The target is 5'-methylthioadenosine phosphorylase from Chloroflexota.

Target sequence: MICIFGGTAAYHLTAEDFGVAESLLALETPHGVAAPFLRLRDALFTSRHGANELARSAAFVNHRANLWAARAHGASAILSWNGVGAISARLRVGDQLVPHDLLDFTRGRALPRQALPEMRAPFWEVGRRVLLSAAPRAWEQGVYACGEGPRLETPAEINAFEKMGADMVGMTLVPEVFLAADFGLPYAALCIVTNLAAGRSTRESGRRFGVEVGREGLTACRRAAALMQS

Starting binder sequence: MSDHAQFLFIVFDGWLTDEEIDKAAEMSEEEAKEFVEEKFDEMHKKSVLLQMMVSANKEKAKENAKKLFLLYIENGLRLPW

Predicted structure:
């Protein structure tokens, strides 16, 4: 069964948005308390940020507990959606992108890959292709820079990320994508541009954030999960 | 708690439209407080994840939701706009 890991905009989704869903209580895992899950008709779902009193910012997400719980609930692969700030001038607020590689700028989140002597791009190519089929307007490639948070990046930090090859910045794919590999869970991600990164504002104003972003993320990931079952 | 409150502030900020924020900026302090309370109640009641029970103890989950709501109202009354 595909498991969907949702981003911050998941908190704007209503019962109507999820449809038929069963709440699965938060598991106490060897790694701490995991986020609670929903069993949807066609997938498992969790907000990686938790729910209710467990809700927390990206820097305090217990990714290991969440992935352990995903396996315990019967997940065989992860599809996630993530809000990002645009670095590349090609990206506009509301754009979608399926990253093909990442840069890790987090502090103290570095985890060894226990099974592999050499690192590869961490994203599951089959999952990437299915996400692109489900989200046909998405950019097919891009480099995700993972920042530590909880604060947003400074303009100088964003300029440095750009010089290193980043197209976008977020706070959630590390260590999640690497830990998924440790649990034997293939992992692909959809990114939704919610804002321009620091120092990149031009004439475009406003943020795209709220129920529409959450619906787009949930819809695309559920379509991708359905395509994998067919 | 400060991380939790900060996260919910970000979530609540995303619940409001640009039009609602502009309208609130024209309100008196008392009107803005009442508006924020109403909008937060709306978000909290409609959000599956903010209402979702995380433990088998339903009374504890209900008490936690009340504490979260009250905390957010206190922080929401001090928003910079």
């Amino acid at each position: 069964m595909i498991c969907i890991f949702g981003g911050t905009a998941a908190y704007h989704l209503t019962a109507e948005d999820f449809g038929v869903a069963e709440s699965l209580l938060a598991l106490e895992t060897p790694h701490g308390v995991a986020a609670p899950f929903l069993r949807l008709r066609d997938a498992l779902f969790t907000s990686r940020h938790g729910a209710n009193e467990l809700a927390r910012s990206a820097a305090f997400v217990n990714h290991r507990a969440n992935l352990w719980a995903a396996r315990a609930h019967g997940a065989s692969a992860i599809l996630s959606w993530n809000g990002v700030g645009a670095i590349s001038a090609r990206l506009r607020v509301g754009d979608q992108l399926v990253p093909h590689d990442l840069l890790d700028f987090t502090r103290g989140r570095a985890l060894p890959r226990q099974a592999l002597p050499e690192m590869r791009a961490p994203f599951w190519e089959v999952g990437r292709r299915v996400l692109l089929s489900a989200a046909p307007r998405a950019w097919e490639q891009g480099v995700y820079a993972c920042g530590e948070g909880p604060r947003l990046e400074t303009p100088a930090e964003i300029n440095a990320f750009e010089k290193m090859g980043a197209d976008m910045v977020g706070m959630t794919l590390v260590p999640e994508v690497f830990l998924a590999a440790d649990f034997g869970l293939p992992y692909a991600a959809l990114c939704i541009v919610t804002n321009l990164a620091a120092g990149r504002s031009t004439r475009e104003s406003g943020r795209r954030f709220g129920v529409e972003v959450g619906r787009e993320g949930l819809t695309a990931c559920r379509r991708a999960a359905a395509l994998m079952q067919s | 708690m400060s991380d939790h409150a900060q996260f919910l502030f970000i979530v609540f900020d995303g619940w409001l439209t640009d039009e609602e924020i502009d309208k609130a900026a024209e309100m008196s302090e008392e009107e803005a407080k009442e508006f924020v309370e109403e909008k937060f109640d709306e978000m909290h009641k409609k959000s599956v994840l903010l209402q979702m029970m995380v433990s088998a103890n339903k009374e504890k989950a209900k008490e936690n939701a009340k504490k979260l709501f009250l905390l957010y109202i206190e922080n929401g009354l001090r928003l910079p706009w």

Every structure and binding outcome described here was computed, not measured.

With binder Asn64 to Tyr in place, the target was predicted to be engaged about as well as by the reference, meaning the best design so far, here the starting one. Neither side chain made steady contact from this site in helix 5, which may explain the indifference. Asn64 stayed.

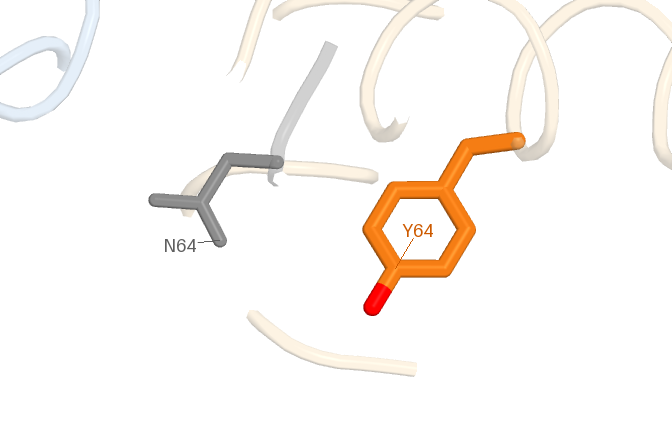
Asn64 to Tyr, with the old binder overlaid on the new pose, the old side chain gray, the new one orange, and no target residue (otherwise blue) near enough to draw. Only one of the repeated predictions is pictured each time, with dashes for its possible hydrogen bonds; the text counts only contacts that most of the models share.

For the Val48 to Tyr variant, binding was expected to be weaker than the reference's. In binder helix 4, valine had rested against target Thr14, Ala15 and Phe18 and shared a backbone hydrogen bond with target Leu13. The variant could not be placed reliably, perhaps because a large ring did not fit there.

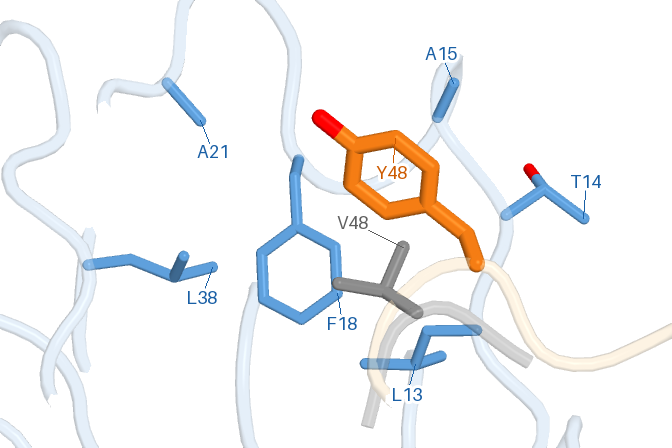
Binder Val48 to Tyr beside target Leu13, Thr14, Ala15 and Phe18.

The variant combining Leu49 to Glu with Ala56 to Val was predicted to bind worse. Binder Leu49, in helix 4, had nestled against target Ala10, Tyr11 and Ser47, while the binder's loop residue Ala56 had no steady partner. No dependable pose emerged. A charge in a largely nonpolar site was a plausible cause, but the swaps were not tested separately.

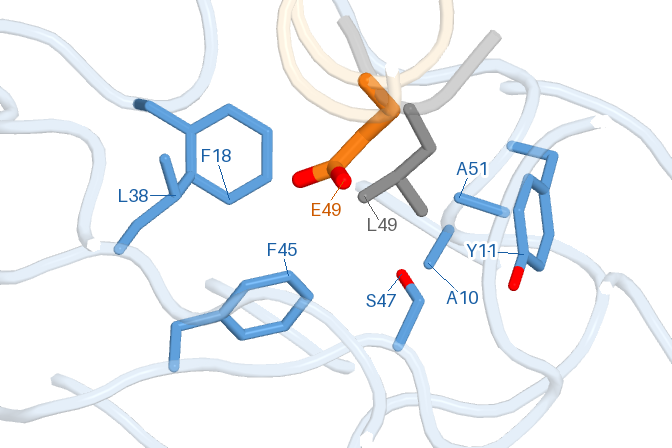
Binder Leu49 to Glu among target Ala10, Tyr11, Phe18 and Ser47.

Against the reference, Asn64 to Phe came out weaker in predicted binding. The binder's placement became uncertain, although Asn64 had held no steady contact and the similar tyrosine had been tolerated. The contacts did not explain this result.

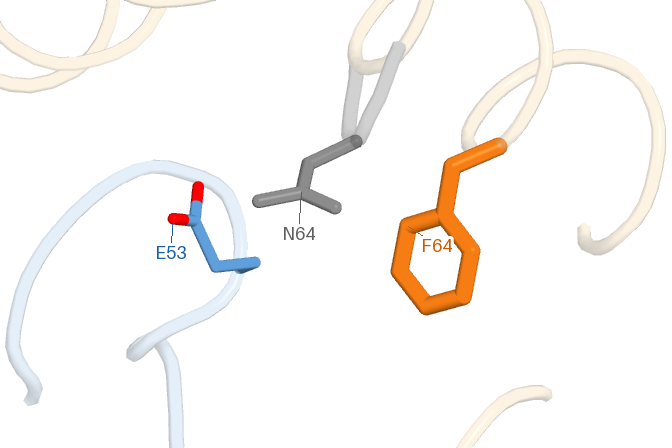
Binder Asn64 to Phe near target Glu53, with the variant overlaid on the earlier pose.

Next came Leu49 to His, and modelled binding deteriorated. Histidine kept target Tyr11 and reached target Phe18, Leu38 and Phe45, but gave up target Ala10, Ser47 and a backbone hydrogen bond to Asn52. Its polar ring probably suited these greasy neighbours less well than leucine did.

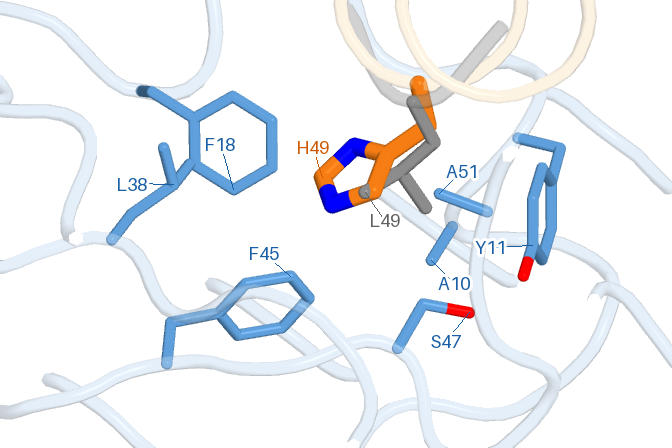
Binder Leu49 to His among target Tyr11, Phe18, Leu38 and Phe45.

With Phe7 to Val in place, the target was predicted to be engaged less well than by the reference. From binder helix 1, phenylalanine had filled a site lined by target Thr8, Tyr11, His49, Ala55, Arg56 and Ser57. Valine left the binding mode unresolved, presumably being too short to span that space. The starting design remained the reference.

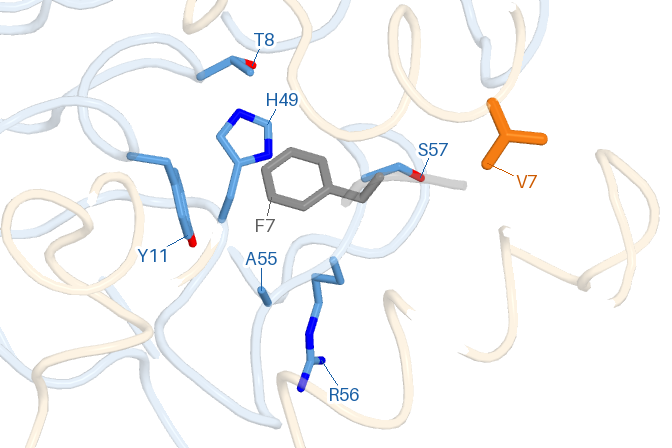
Binder Phe7 to Val, overlaid on the earlier pose, among target Thr8, Tyr11, His49 and Arg56.

For the Val48 to Pro variant, binding was expected to be stronger, and it became the reference. Proline kept target Thr14 and Ala15 but lost target Phe18 and, having no amide hydrogen, the backbone bond to target Leu13. The pose shifted: binder Met52 replaced Leu49 in pairing with the backbone of target Asn52, and binder Met53 reached target Tyr11 and Ala55. Proline often suits the start of a helix, and may have settled helix 4 in a better position.

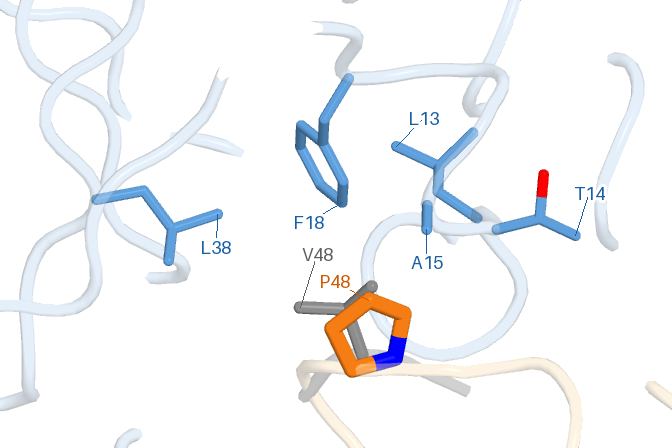
Binder Val48 to Pro beside target Leu13, Thr14 and Ala15.

The Val54 to Met variant was predicted to bind far worse. In the shifted reference, this helix 4 valine had no steady target contact, and methionine only grazed target Asn52. Binder Met52 still hydrogen-bonded to that asparagine, but no longer backbone to backbone. The rearrangement may have mattered, though it hardly explained so large a loss.

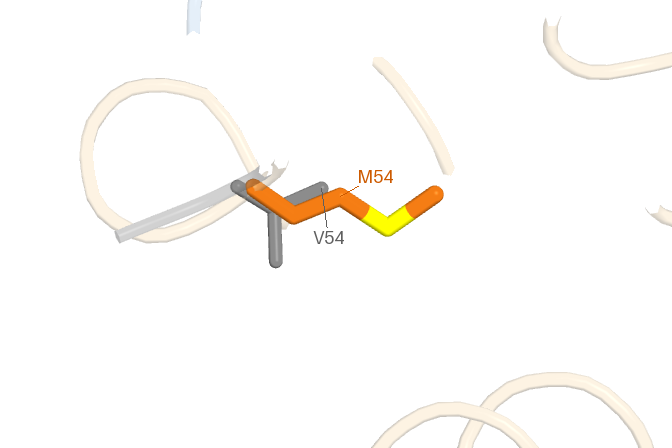
Binder Val54 to Met, with no target residue near enough to draw.

Against the reference, Met53 to Ala came out stronger in predicted binding and was carried forward. At this helix 4 position, alanine still touched target Tyr11 but lost target Ala55 and a backbone bond to target Asn52. Binder His4 meanwhile regained contact with target Ala55. Removing bulk may have let helices 1 and 4 sit more comfortably around that target loop.

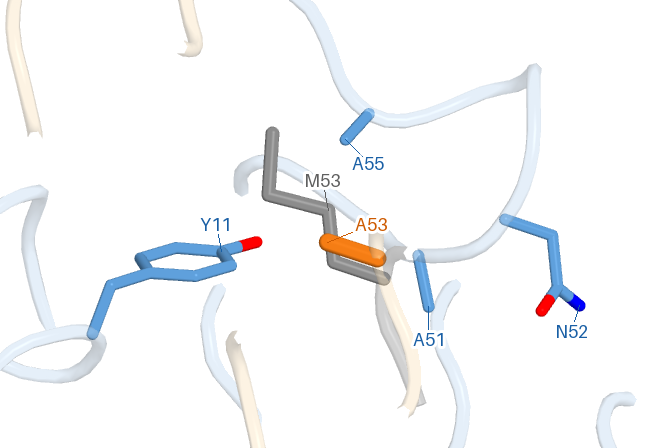
Binder Met53 to Ala near target Tyr11, Asn52 and Ala55.

Next came Asp13 to Leu, and modelled binding improved, giving a new reference. This helix 1 aspartate had formed a salt bridge with target Arg207 in the starting design, but by now only brushed it. Leucine found no steady partner, while binder Trp15 gained contact with target Val211. The benefit may therefore have been indirect.

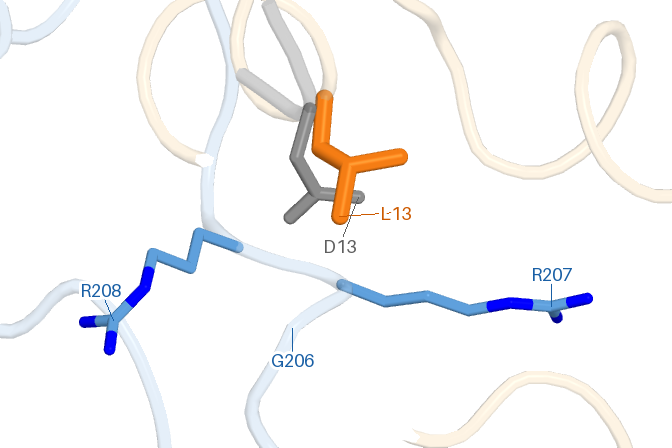
Binder Asp13 to Leu near target Gly206, Arg207 and Arg208.

With Val11 to Ser in place, the target was predicted to be engaged far worse than by the reference. The backbone hydrogen bond from this helix 1 position to target His12 survived, but the packing against target Tyr11 vanished, and binder Trp15 lost target Val211. A small polar side chain apparently could not replace valine's nonpolar surface against the tyrosine.

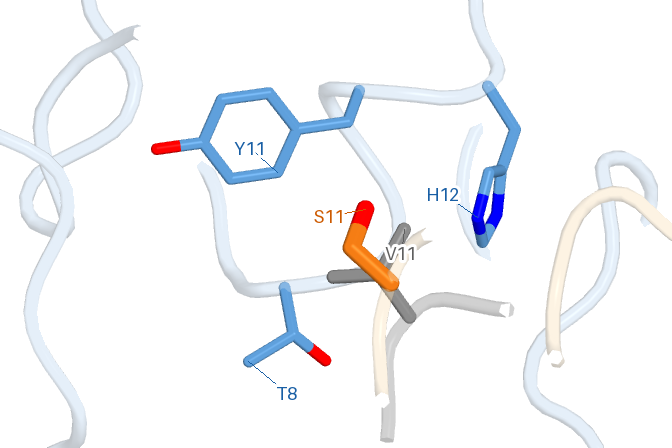
Binder Val11 to Ser beside target Thr8, Tyr11 and His12.

For the variant combining His4 to Phe with Leu49 to Ile, binding was expected to be weaker than the reference's. In binder helix 1, phenylalanine stayed against target Glu53 and Ala55 but could not reproduce histidine's hydrogen bond to the latter's backbone. Isoleucine kept target Ala10, Tyr11 and Phe18 and added Leu38 and Phe45, while binder Phe7 lost target Ala55. Broader packing at the swapped sites was thus no guarantee of improvement, and neither swap could be blamed alone.

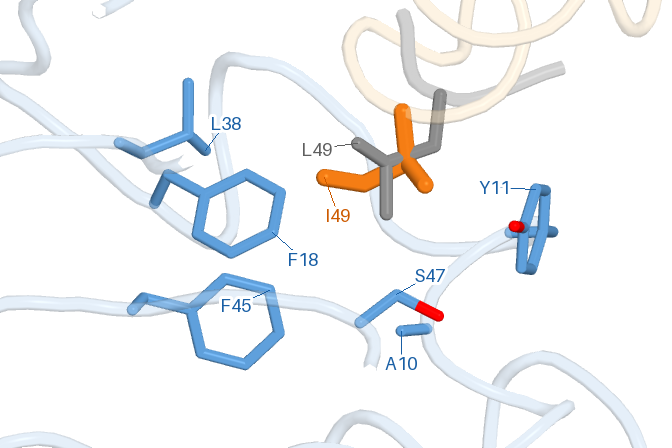
Binder Leu49 to Ile among target Tyr11, Phe18, Leu38 and Phe45.

The His4 to Lys variant was predicted to bind about as well as the reference. Lysine lay against target Ala55 and hydrogen-bonded to the target backbone at Asn52 instead of Ala55. This suggested that either donor could serve this loop. His4 was retained.

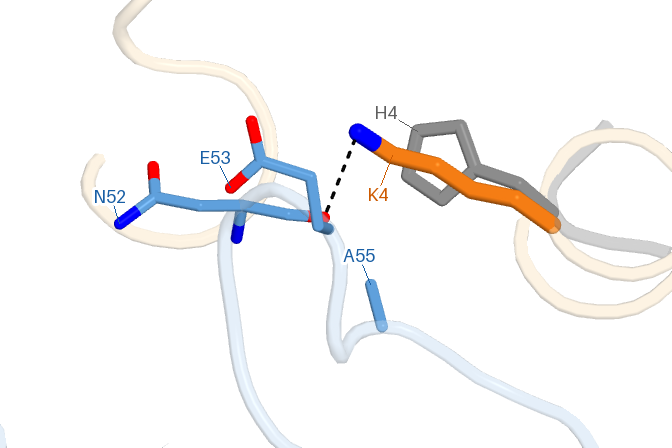
Binder His4 to Lys beside target Asn52, Glu53 and Ala55.

Against the reference, Trp15 to Tyr together with Ala56 to Lys came out stronger in predicted binding, and both were kept. In binder helix 1, tyrosine preserved the packing against target His12 and Val211 and added a hydrogen bond from its backbone to His12. In the binder loop, lysine touched target Glu53 as alanine had, and also bonded to it through its backbone. Binder Ala53 gained a backbone pairing with that glutamate, and binder Asp18 a salt bridge with target Arg207. These polar links plausibly helped, but the credit could not be divided between the swaps.

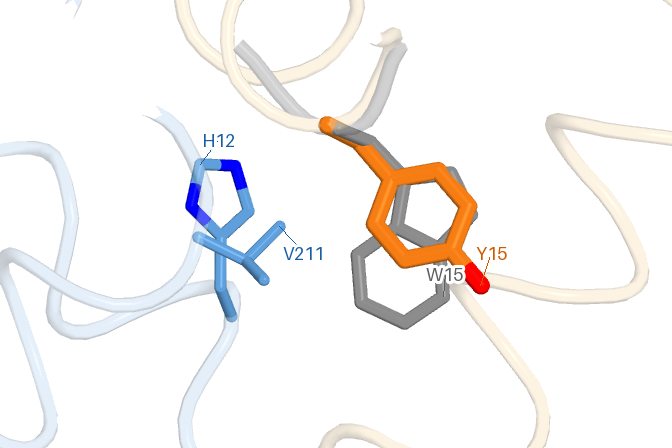
Binder Trp15 to Tyr beside target His12 and Val211.

Next came Ala53 to Ile, and modelled binding deteriorated. Isoleucine pressed against target Tyr11, Ala51 and Asn52, but alanine's backbone pairing with target Glu53 disappeared. So did the backbone bonds from binder Ser55 and Lys56 to that glutamate, and from binder Met52 to target Asn52. The branched side chain probably held the chains apart, consistent with alanine's earlier advantage over methionine.

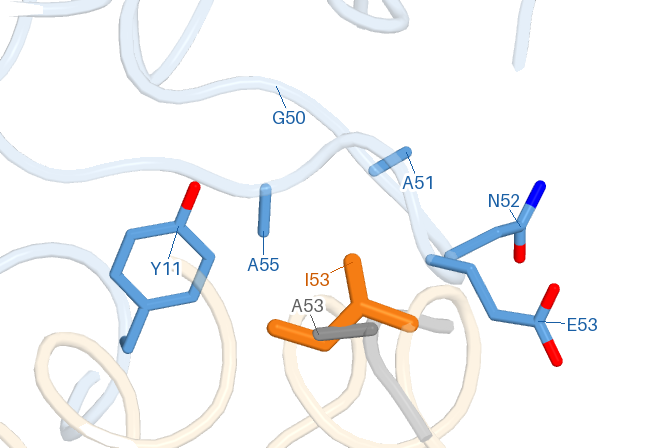
Binder Ala53 to Ile among target Tyr11, Ala51, Asn52 and Glu53.

The best design carried Asp13 to Leu, Trp15 to Tyr, Val48 to Pro, Met53 to Ala and Ala56 to Lys. It was predicted to bind far better than the start, with a confidently modelled interface.

Final binder sequence: MSDHAQFLFIVFLGYLTDEEIDKAAEMSEEEAKEFVEEKFDEMHKKSPLLQMAVSKNKEKAKENAKKLFLLYIENGLRLPW

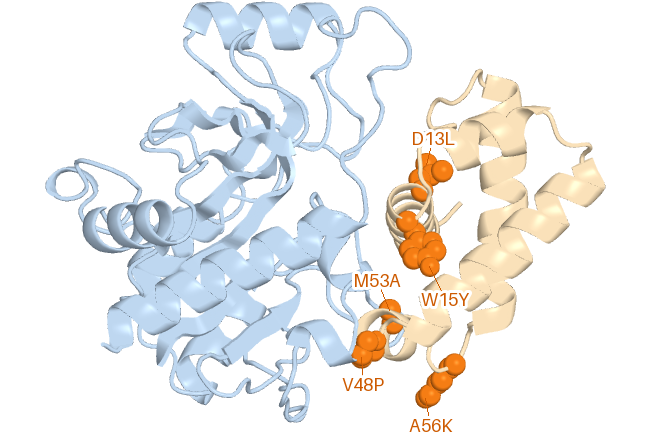
The final complex, with the target pale blue, the binder pale orange and the side chains that differ from the start as orange spheres.

Overall, the predictions favored nonpolar packing around target Tyr11, flanked by hydrogen bonds. In binder helix 1, that meant a large aromatic at 7, a nonpolar side chain at 11 and a donor such as histidine or lysine at 4. Binder Asp3 bonded to target Ser57, and binder Asp18 and Asp22 paired with target Arg207, though none of these was varied. Leucine was preferred at binder position 13 despite lacking a steady contact, and Tyr15 and Lys56 were supported only as a pair.

In binder helix 4, the predictions favored proline at 48, leucine at 49 and a small residue at 53, with the backbone from Met52 onward lying close to target Asn52 and Glu53. They disfavored shrinking binder Phe7, placing polar side chains at 11 or 49, and adding bulk at 48, 53 or 54.